Ranking antibody Fv variants against a DUF2787 domain-containing protein

The target is a DUF2787 domain-containing protein from Gammaproteobacteria: MSLRLCRRSFNFRDPKYTADDGGYHPVEIRLEKDGEYWRFCYITDFCYVGSGYCAELAKDLDFDFDAGVFQNLFGTYPIEQGIEMYQIWEQNFVYYVMIAKVFDISFSVEE

The starting Fv, with heavy (HC) and light (LC) chains each numbered sequentially: VH: QVQLVQSGAEVKKPGSSVKVSCKASGGTDKLYFTHWVRQAPGQGLEWMGIIMPIVVLIYYNQRFKGRVTITADESTSTAYMELSSLRSEDTAVYYCARVPVKRGDSAALPVWGQGTLVTVSS VL: DIVMTQTPLSLSVTPGQPASISCRSSQSLLASNGKNPLHWYLQKPGQSPQLLIYEGSNRASGVPDRFSGSGSGTDFTLKISRVEAEDVGVYYCMQERQLPLTFGQGTKLEIK

Co-folded model of the target and the binder:
């Protein structure tokens, strides 16, 4: 058996989400194997931003557990300052993924 | 087509812990949710929580938060529920139920395990 | 938490006669997508629960057409047009509109 460090990246995408019609924000989650358990590296929520006629996806909320920081559209903060926002975001995200099933989910394995 | 087989009945003393297993067979999907539901003798059904193993997303009913731990081993397609600090009112049949991840599908619980009786008595 | 209330709690029916079970939620279950995430289960004696009706009115695979579900918002009904001996058991409604998921207290159906 070959022992390799494994990373998993997950993309949660609502194919109906567009700048014009709205929808559920795309989410990316990165996990890294730590011994026999998986730990979160980061969780990123995206939204369309931009001016005029060319909207593009940008980070809306970013919880970087490796760096210990939280980022939103206004700046970067110690992750402890984002705890309340994370709890609210997590409750909604869990419901959308597990109960409402609004996302197409894909993942890849990295080394 | 997927079958869920749970671990056998257990008798426990108050204050101890129990860990129930739920092994899936006949399916190969890596993207699935497992629910845990319990039923005290002569009583109704009570939802305990849900896990999506491959992403490690878990949600607990707040009634059990602090006492329930839901885990999974994706390599063996087995989910686990551990309930600690057992009380006599935790005597119940514990069920697992599996739901596919497919977007837009019903969230109803179509596939259930056979149940595991846990008896808590002094 | 959303409270689910079933009536009656017990029902005794002559074979071949209809039966009706009500489920009421403490708040509307109607979701923004127009669906009601309200499901019905039958637990036959000594068995695990089995899905009968999902999203208010859709029969699960293999469920006889004598079972039907209706209702929206806070009031839902399960009907059995002609009760048969194999319909004996406890019927539960469950909501998936909000976490935690909650069940009604159950309706026991018996044949007399």
């Amino acid at each position: 058996m070959s022992l390799r460090l494994c990373r998993r990246s997950f993309n949660f995408r609502d194919p109906k989400y567009t700048a014009d019609d709205g929808g559920y924000h795309p989410v990316e989650i990165r996990l890294e194997k730590d011994g026999e358990y998986w730990r979160f590296c980061y969780i990123t929520d995206f939204c369309y931003v931009g001016s005029g006629y060319c909207a593009e996806l940008a980070k809306d909320l970013d919880f970087d557990f490796d760096a210990g920081v939280f980022q939103n559209l206004f700046g970067t903060y110690p992750i402890e300052q984002g705890i309340e926002m994370y709890q609210i975001w997590e409750q909604n995200f869990v419901y959308y993924v597990m109960i409402a099933k609004v996302f197409d989910i894909s993942f890849s394995v990295e080394e | 087509q997927v079958q869920l087989v749970q671990s056998g009945a257990e008798v426990k003393k108050p204050g101890s812990s129990v860990k129930v297993s739920c092994k899936a067979s006949g399916g190969t999907d890596k993207l699935y949710f497992t629910h845990w539901v319990r039923q005290a003798p002569g009583q109704g059904l009570e939802w305990m929580g849900i896990i999506m193993p491959i992403v490690v997303l878990i949600y607990y009913n707040q009634r059990f938060k602090g006492r329930v731990t839901i885990t999974a081993d994706e390599s063996t397609s087995t989910a686990y529920m551990e309930l600690s600090s057992l009380r006599s009112e935790d005597t119940a049949v514990y069920y697992c139920a599996r739901v596919p991840v497919k977007r837009g599908d019903s969230a109803a619980l179509p596939v259930w395990g056979q149940g595991t009786l846990v008896t808590v008595s002094s | 938490d959303i409270v689910m209330t079933q009536t009656p709690l017990s029902l005794s029916v002559t074979p071949g006669q209809p039966a009706s079970i009500s489920c009421r939620s403490s708040q509307s279950l109607l979701a923004s997508n127009g669906k009601n995430p309200l499901h019905w289960y039958l637990q036959k004696p000594g068995q695990s629960p089995q899905l009968l009706i999902y999203e208010g009115s859709n029969r699960a695979s293999g469920v006889p057409d004598r079972f039907s579900g209706s209702g929206s918002g806070t009031d839902f009904t399960l009907k059995i047009s002609r009760v048969e001996a194999e319909d004996v058991g406890v019927y539960y409604c469950m909501q998936e509109r909000q976490l935690p998921l909650t069940f009604g207290q159950g309706t026991k159906l018996e044949i007399k």

All structures here, like every gain, loss or tie in binding, are computed estimates rather than measurements.

Problem: The starting design is the first incumbent, the design to beat. What does HC P100→Y, in CDR-H3, do to it?

Solution: Predicted binding is unchanged, so proline stays. The backbone of HC P100 hydrogen-bonds to target K101, whereas tyrosine finds no lasting contact, which suggests that this bond is dispensable.

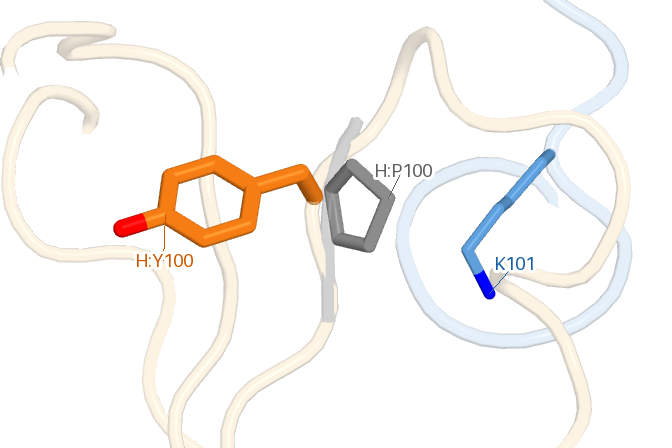
HC P100→Y beside target K101, with the old side chain gray, the new one orange and the target blue. Dashes in these pictures mark polar contacts in a single prediction; the text goes by what most predictions agree on, which may be fewer bonds.

Problem: How does HC V101→M + K102→F, further along CDR-H3, compare?

Solution: The candidate ties in silico and is set aside. Valine only grazes target I105, while the longer methionine rests against target K101 and I105. HC position 102 stays at the fringe of target K101 either way. Although HC M52 also reaches target M98, the added packing brings no evident benefit.

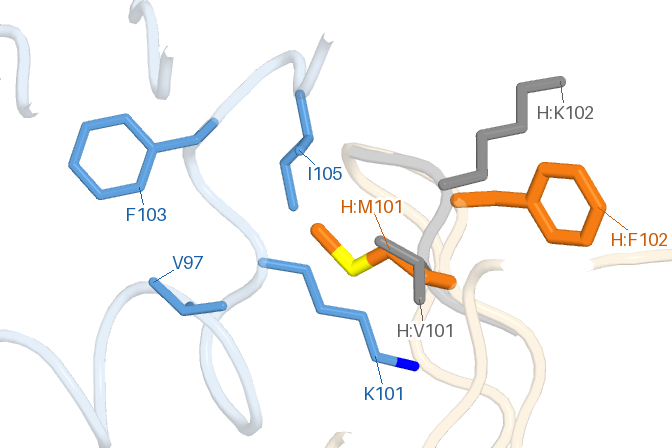
HC V101→M + K102→F with target V97, K101, F103 and I105.

Problem: What follows from HC T34→I in CDR-H1?

Solution: This candidate is predicted to bind more tightly and becomes the incumbent. Neither residue holds a contact with the target. Elsewhere, target K101 gains a salt bridge to LC E96 and loses its contacts with HC F33 and P100. The effect may be indirect, with the more hydrophobic isoleucine altering how the loop sits.

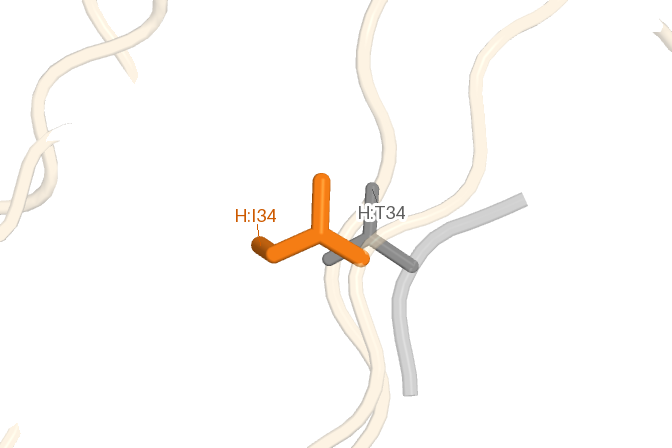
HC T34→I, with no target residue near enough to show.

Problem: How does the new incumbent respond to HC R103→F in CDR-H3?

Solution: Predicted binding is greatly reduced, and arginine stays. Both side chains lie against target P15, V102, F103 and D104, but phenylalanine cannot keep the salt bridge to target D104. The backbone hydrogen bond between HC G104 and target K101 also disappears. A rigid, nonpolar ring may suit this partly charged patch poorly.

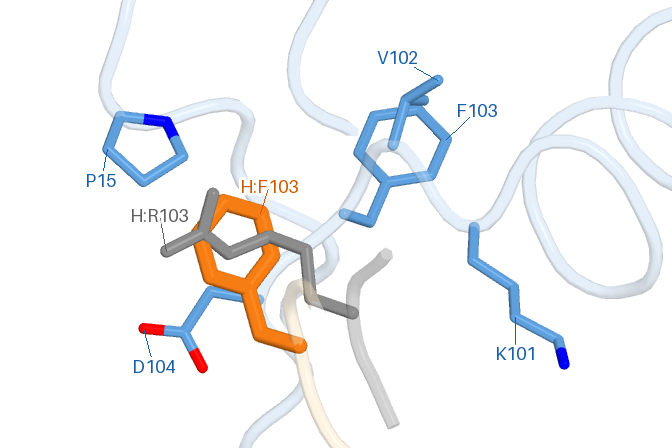
HC R103→F among target P15, K101, V102, F103 and D104.

Problem: Does a larger ring in CDR-H1, HC F33→W, make a difference?

Solution: Predicted binding holds level, so the incumbent remains. Tryptophan covers target V97 and M98 as phenylalanine does, and LC L99 and L101 now touch target M98 too. Extra bulk appears tolerated but unrewarded.

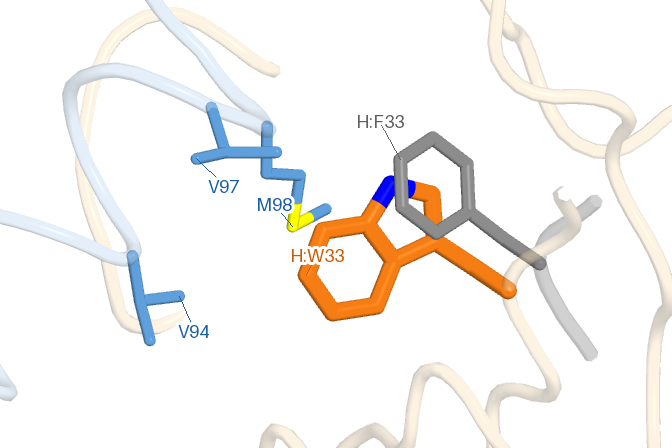
HC F33→W with target V94, V97 and M98.

Problem: What happens when HC L31→R puts a positive charge in CDR-H1?

Solution: The candidate is predicted to bind more weakly and is dropped. Leucine nestles against target I105 and F107. Arginine keeps the latter contact but trades packing with target I105 for a hydrogen bond to its backbone. HC V101 reaches target I105, while HC K30 leaves target F107. A polar bond seems a poor substitute for leucine's hydrophobic fit.

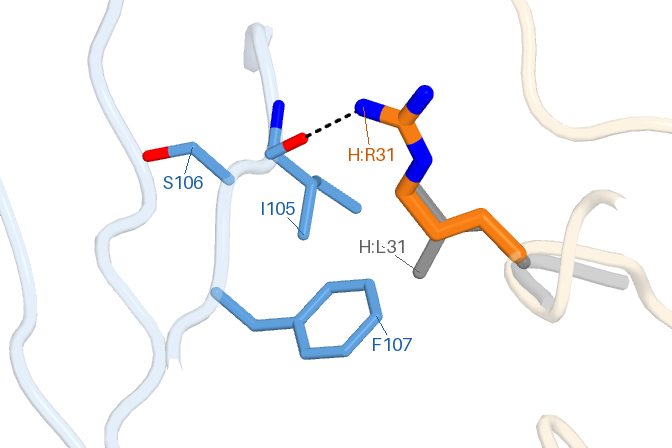
HC L31→R near target I105, S106 and F107.

Problem: And a smaller hydrophobic residue there, HC L31→V?

Solution: Valine underperforms the incumbent in silico and is not kept. It touches target F107 but falls short of target I105, suggesting that reach matters as well as hydrophobicity. Contacts also shift elsewhere: HC Y59 meets target Q91, for example, and LC E96 loses its salt bridge to target K101.

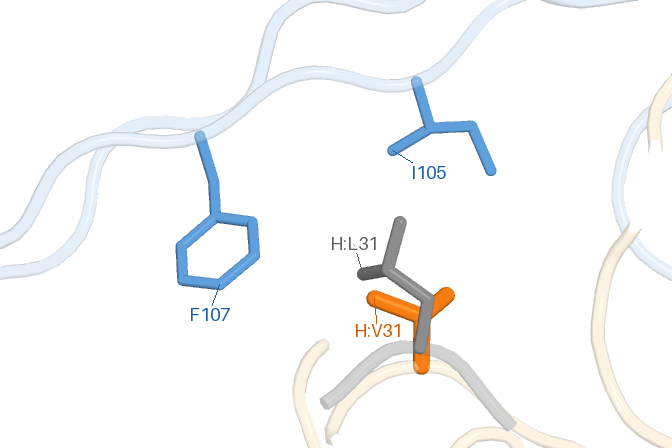
HC L31→V beside target I105 and F107.

Problem: Where does an acidic replacement, HC L31→E, rank?

Solution: It is predicted to bind far more weakly, so leucine remains. Glutamate hardly engages target I105 or F107, plausibly because burying a carboxylate against nonpolar side chains is costly. Other losses include the salt bridge from LC E96 to target K101.

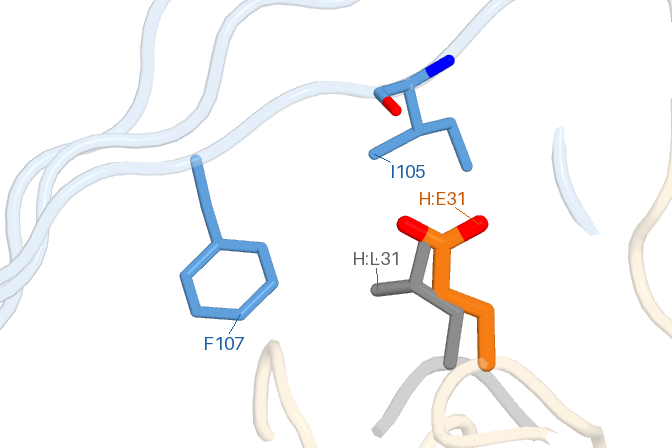
HC L31→E beside target I105 and F107.

Problem: What is the effect of HC I51→V in CDR-H2?

Solution: Predicted binding is about the same, and isoleucine is retained. Either residue merely skims target M98, so the missing carbon probably matters little. A new contact between HC V55 and target I29 leaves the ranking unmoved.

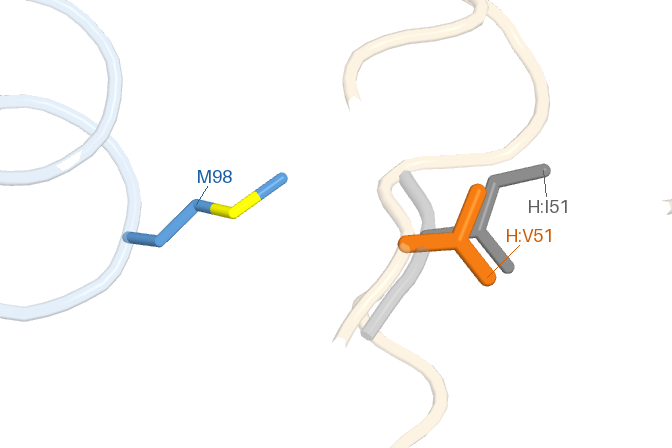
HC I51→V near target M98.

Problem: How does HC K30→Y + LC P37→K, spanning CDR-H1 and CDR-L1, fare?

Solution: The pair outperforms the incumbent in silico, and both changes carry forward. HC K30 leans on target F107, yet tyrosine has no stable contact in this model, and LC position 37 has none before or after. Target K101 returns to HC F33 and P100 while losing LC E96, and target I105 exchanges HC L31 for HC V101. These shifts do not clearly explain the gain, and neither change can be credited alone.

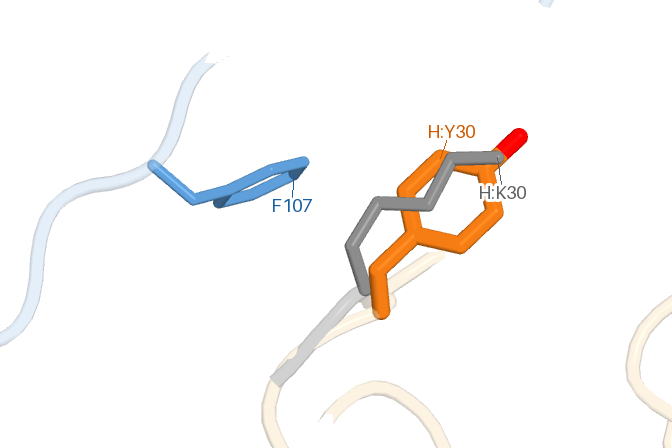
HC K30→Y with target F107.

Problem: What comes of HC D105→S + LC R97→I, in CDR-H3 and CDR-L3?

Solution: Predicted binding is unchanged, and neither is adopted. Aspartate only brushes target I99 and K101, whereas serine hydrogen-bonds to that lysine. LC position 97 bonds to target Y95 through its backbone, which isoleucine can do as well as arginine.

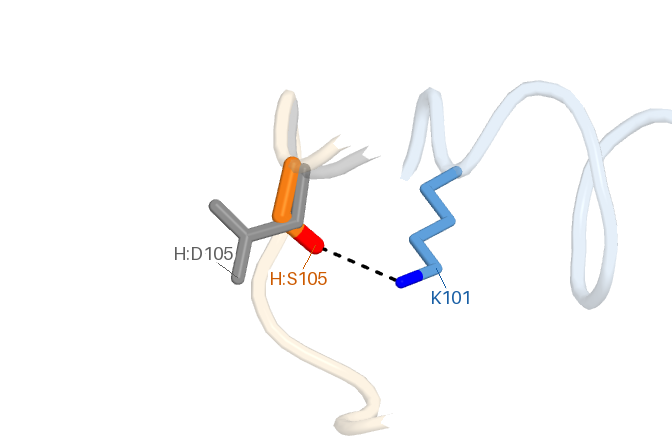
HC D105→S with target K101.

Problem: What if HC F33→V removes a ring from CDR-H1?

Solution: Predicted binding is improved, making this the incumbent. Valine keeps target M98 but gives up target V97 and K101. Meanwhile HC L31 regains target I105 and HC M52 meets target M98, though HC V55 and V101 lose target F12 and I105, respectively. Since tryptophan ties with phenylalanine, size alone is an unlikely explanation; perhaps removing the ring altogether lets neighbours settle closer.

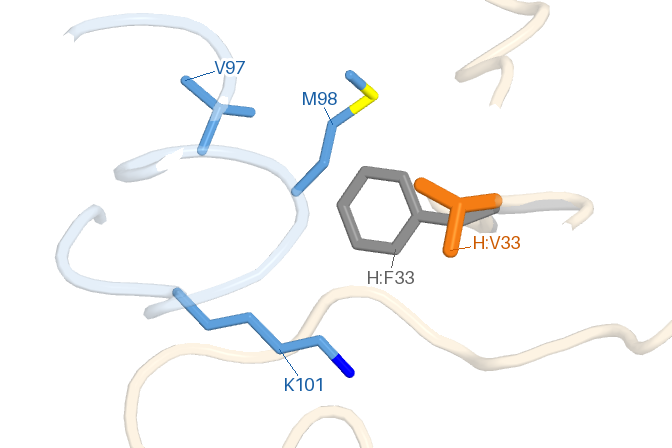
HC F33→V with target V97, M98 and K101.

Problem: Does lengthening an acid in CDR-H3, HC D105→E, matter?

Solution: The two designs are level in silico, so aspartate stays. Both acids sit at the margin of target I99, A100 and K101. LC E96 picks up packing against target I99, to no apparent advantage.

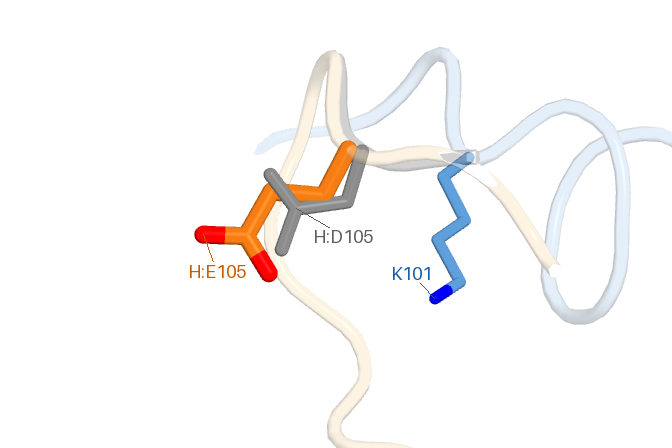
HC D105→E near target K101.

Problem: How does HC R103→Q + LC R97→I, replacing arginines in CDR-H3 and CDR-L3, compare?

Solution: The candidate is predicted to bind about as tightly, and the incumbent stands. Glutamine preserves the packing with target P15, V102, F103 and D104, losing the salt bridge but hydrogen-bonding to the backbone of target V102. LC I97 keeps the backbone bond to target Y95. Set beside the phenylalanine result, this suggests that HC position 103 needs flexibility and polarity more than charge.

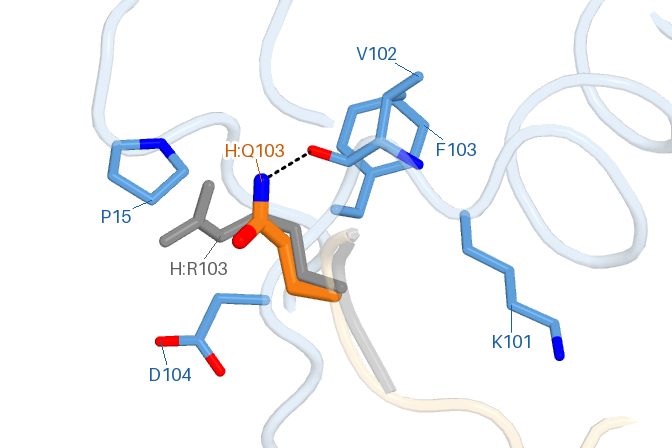
HC R103→Q among target P15, K101, V102, F103 and D104.

Problem: What does HC A107→S + LC R97→W do in the same two loops?

Solution: It leaves predicted binding unchanged and is not carried forward. Serine retains alanine's contact with target I99 and adds hydrogen bonds to the backbone of target M98 and I99, which may only repay the cost of shedding water. Tryptophan maintains the backbone bond to target Y95.

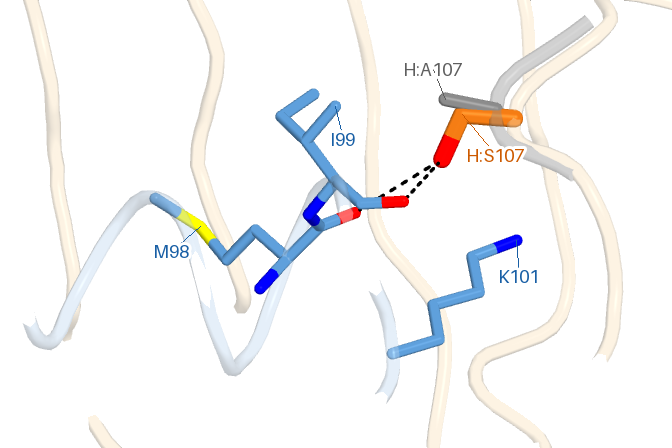
HC A107→S with target M98, I99 and K101.

Problem: Where does HC V55→I + LC E96→T, in CDR-H2 and CDR-L3, rank?

Solution: It matches the incumbent in silico without replacing it. Isoleucine adds target F12 to valine's contacts with target F10 and I29. Threonine, like glutamate, bonds through its backbone to target Y95. The wider hydrophobic contact gives no net gain in this pairing.

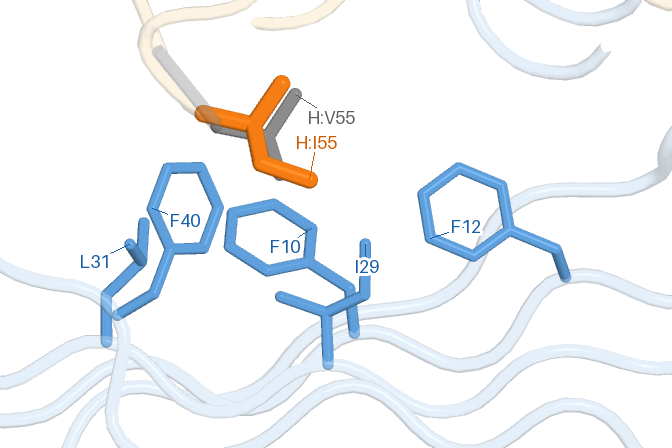
HC V55→I among target F10, F12, I29, L31 and F40.

The best design overall carries HC K30→Y + HC F33→V + HC T34→I + LC P37→K and is predicted to bind far more tightly than the start: VH: QVQLVQSGAEVKKPGSSVKVSCKASGGTDYLYVIHWVRQAPGQGLEWMGIIMPIVVLIYYNQRFKGRVTITADESTSTAYMELSSLRSEDTAVYYCARVPVKRGDSAALPVWGQGTLVTVSS VL: DIVMTQTPLSLSVTPGQPASISCRSSQSLLASNGKNKLHWYLQKPGQSPQLLIYEGSNRASGVPDRFSGSGSGTDFTLKISRVEAEDVGVYYCMQERQLPLTFGQGTKLEIK

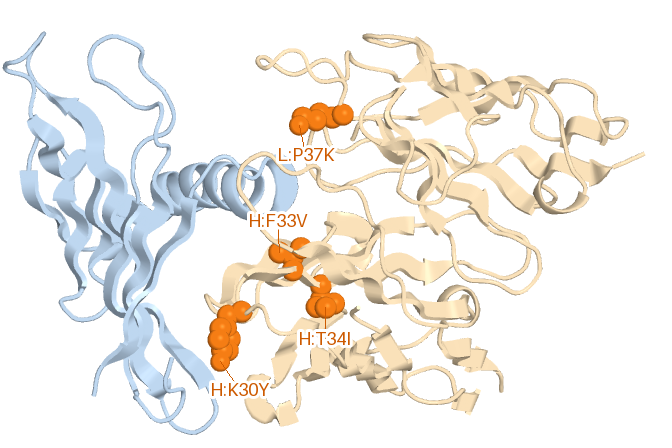
The final complex, with the target pale blue, the binder pale orange and side chains that differ from the start as orange spheres.

The predictions favor a largely hydrophobic heavy-chain surface. HC L31 covers target I105 and F107, and in the final model HC Y30 does reach target L3 and F107. HC I54 and V55 meet target F10, while HC V33, I50, M52 and L57 gather around M98 on the target helix. Valine is preferred to an aromatic ring at HC position 33, and isoleucine to threonine at HC position 34, despite its lack of direct contact.

Polar contacts complete the modelled interface. HC E74 pairs with target R8, and HC position 103, beside target D104, suits a flexible hydrogen-bonding residue such as arginine or, apparently, glutamine. The CDR-H3 backbone holds target K101, and the CDR-L3 backbone holds target Y95, with varied side chains tolerated at LC position 97. HC A107, LC L99 and LC L101 add nonpolar cover for target I99.

The predictions argue against charge or a shorter side chain at HC position 31, and against phenylalanine at HC position 103. They also caution against judging a change by its added contacts, since several candidates gain packing or hydrogen bonds with no improvement in predicted binding.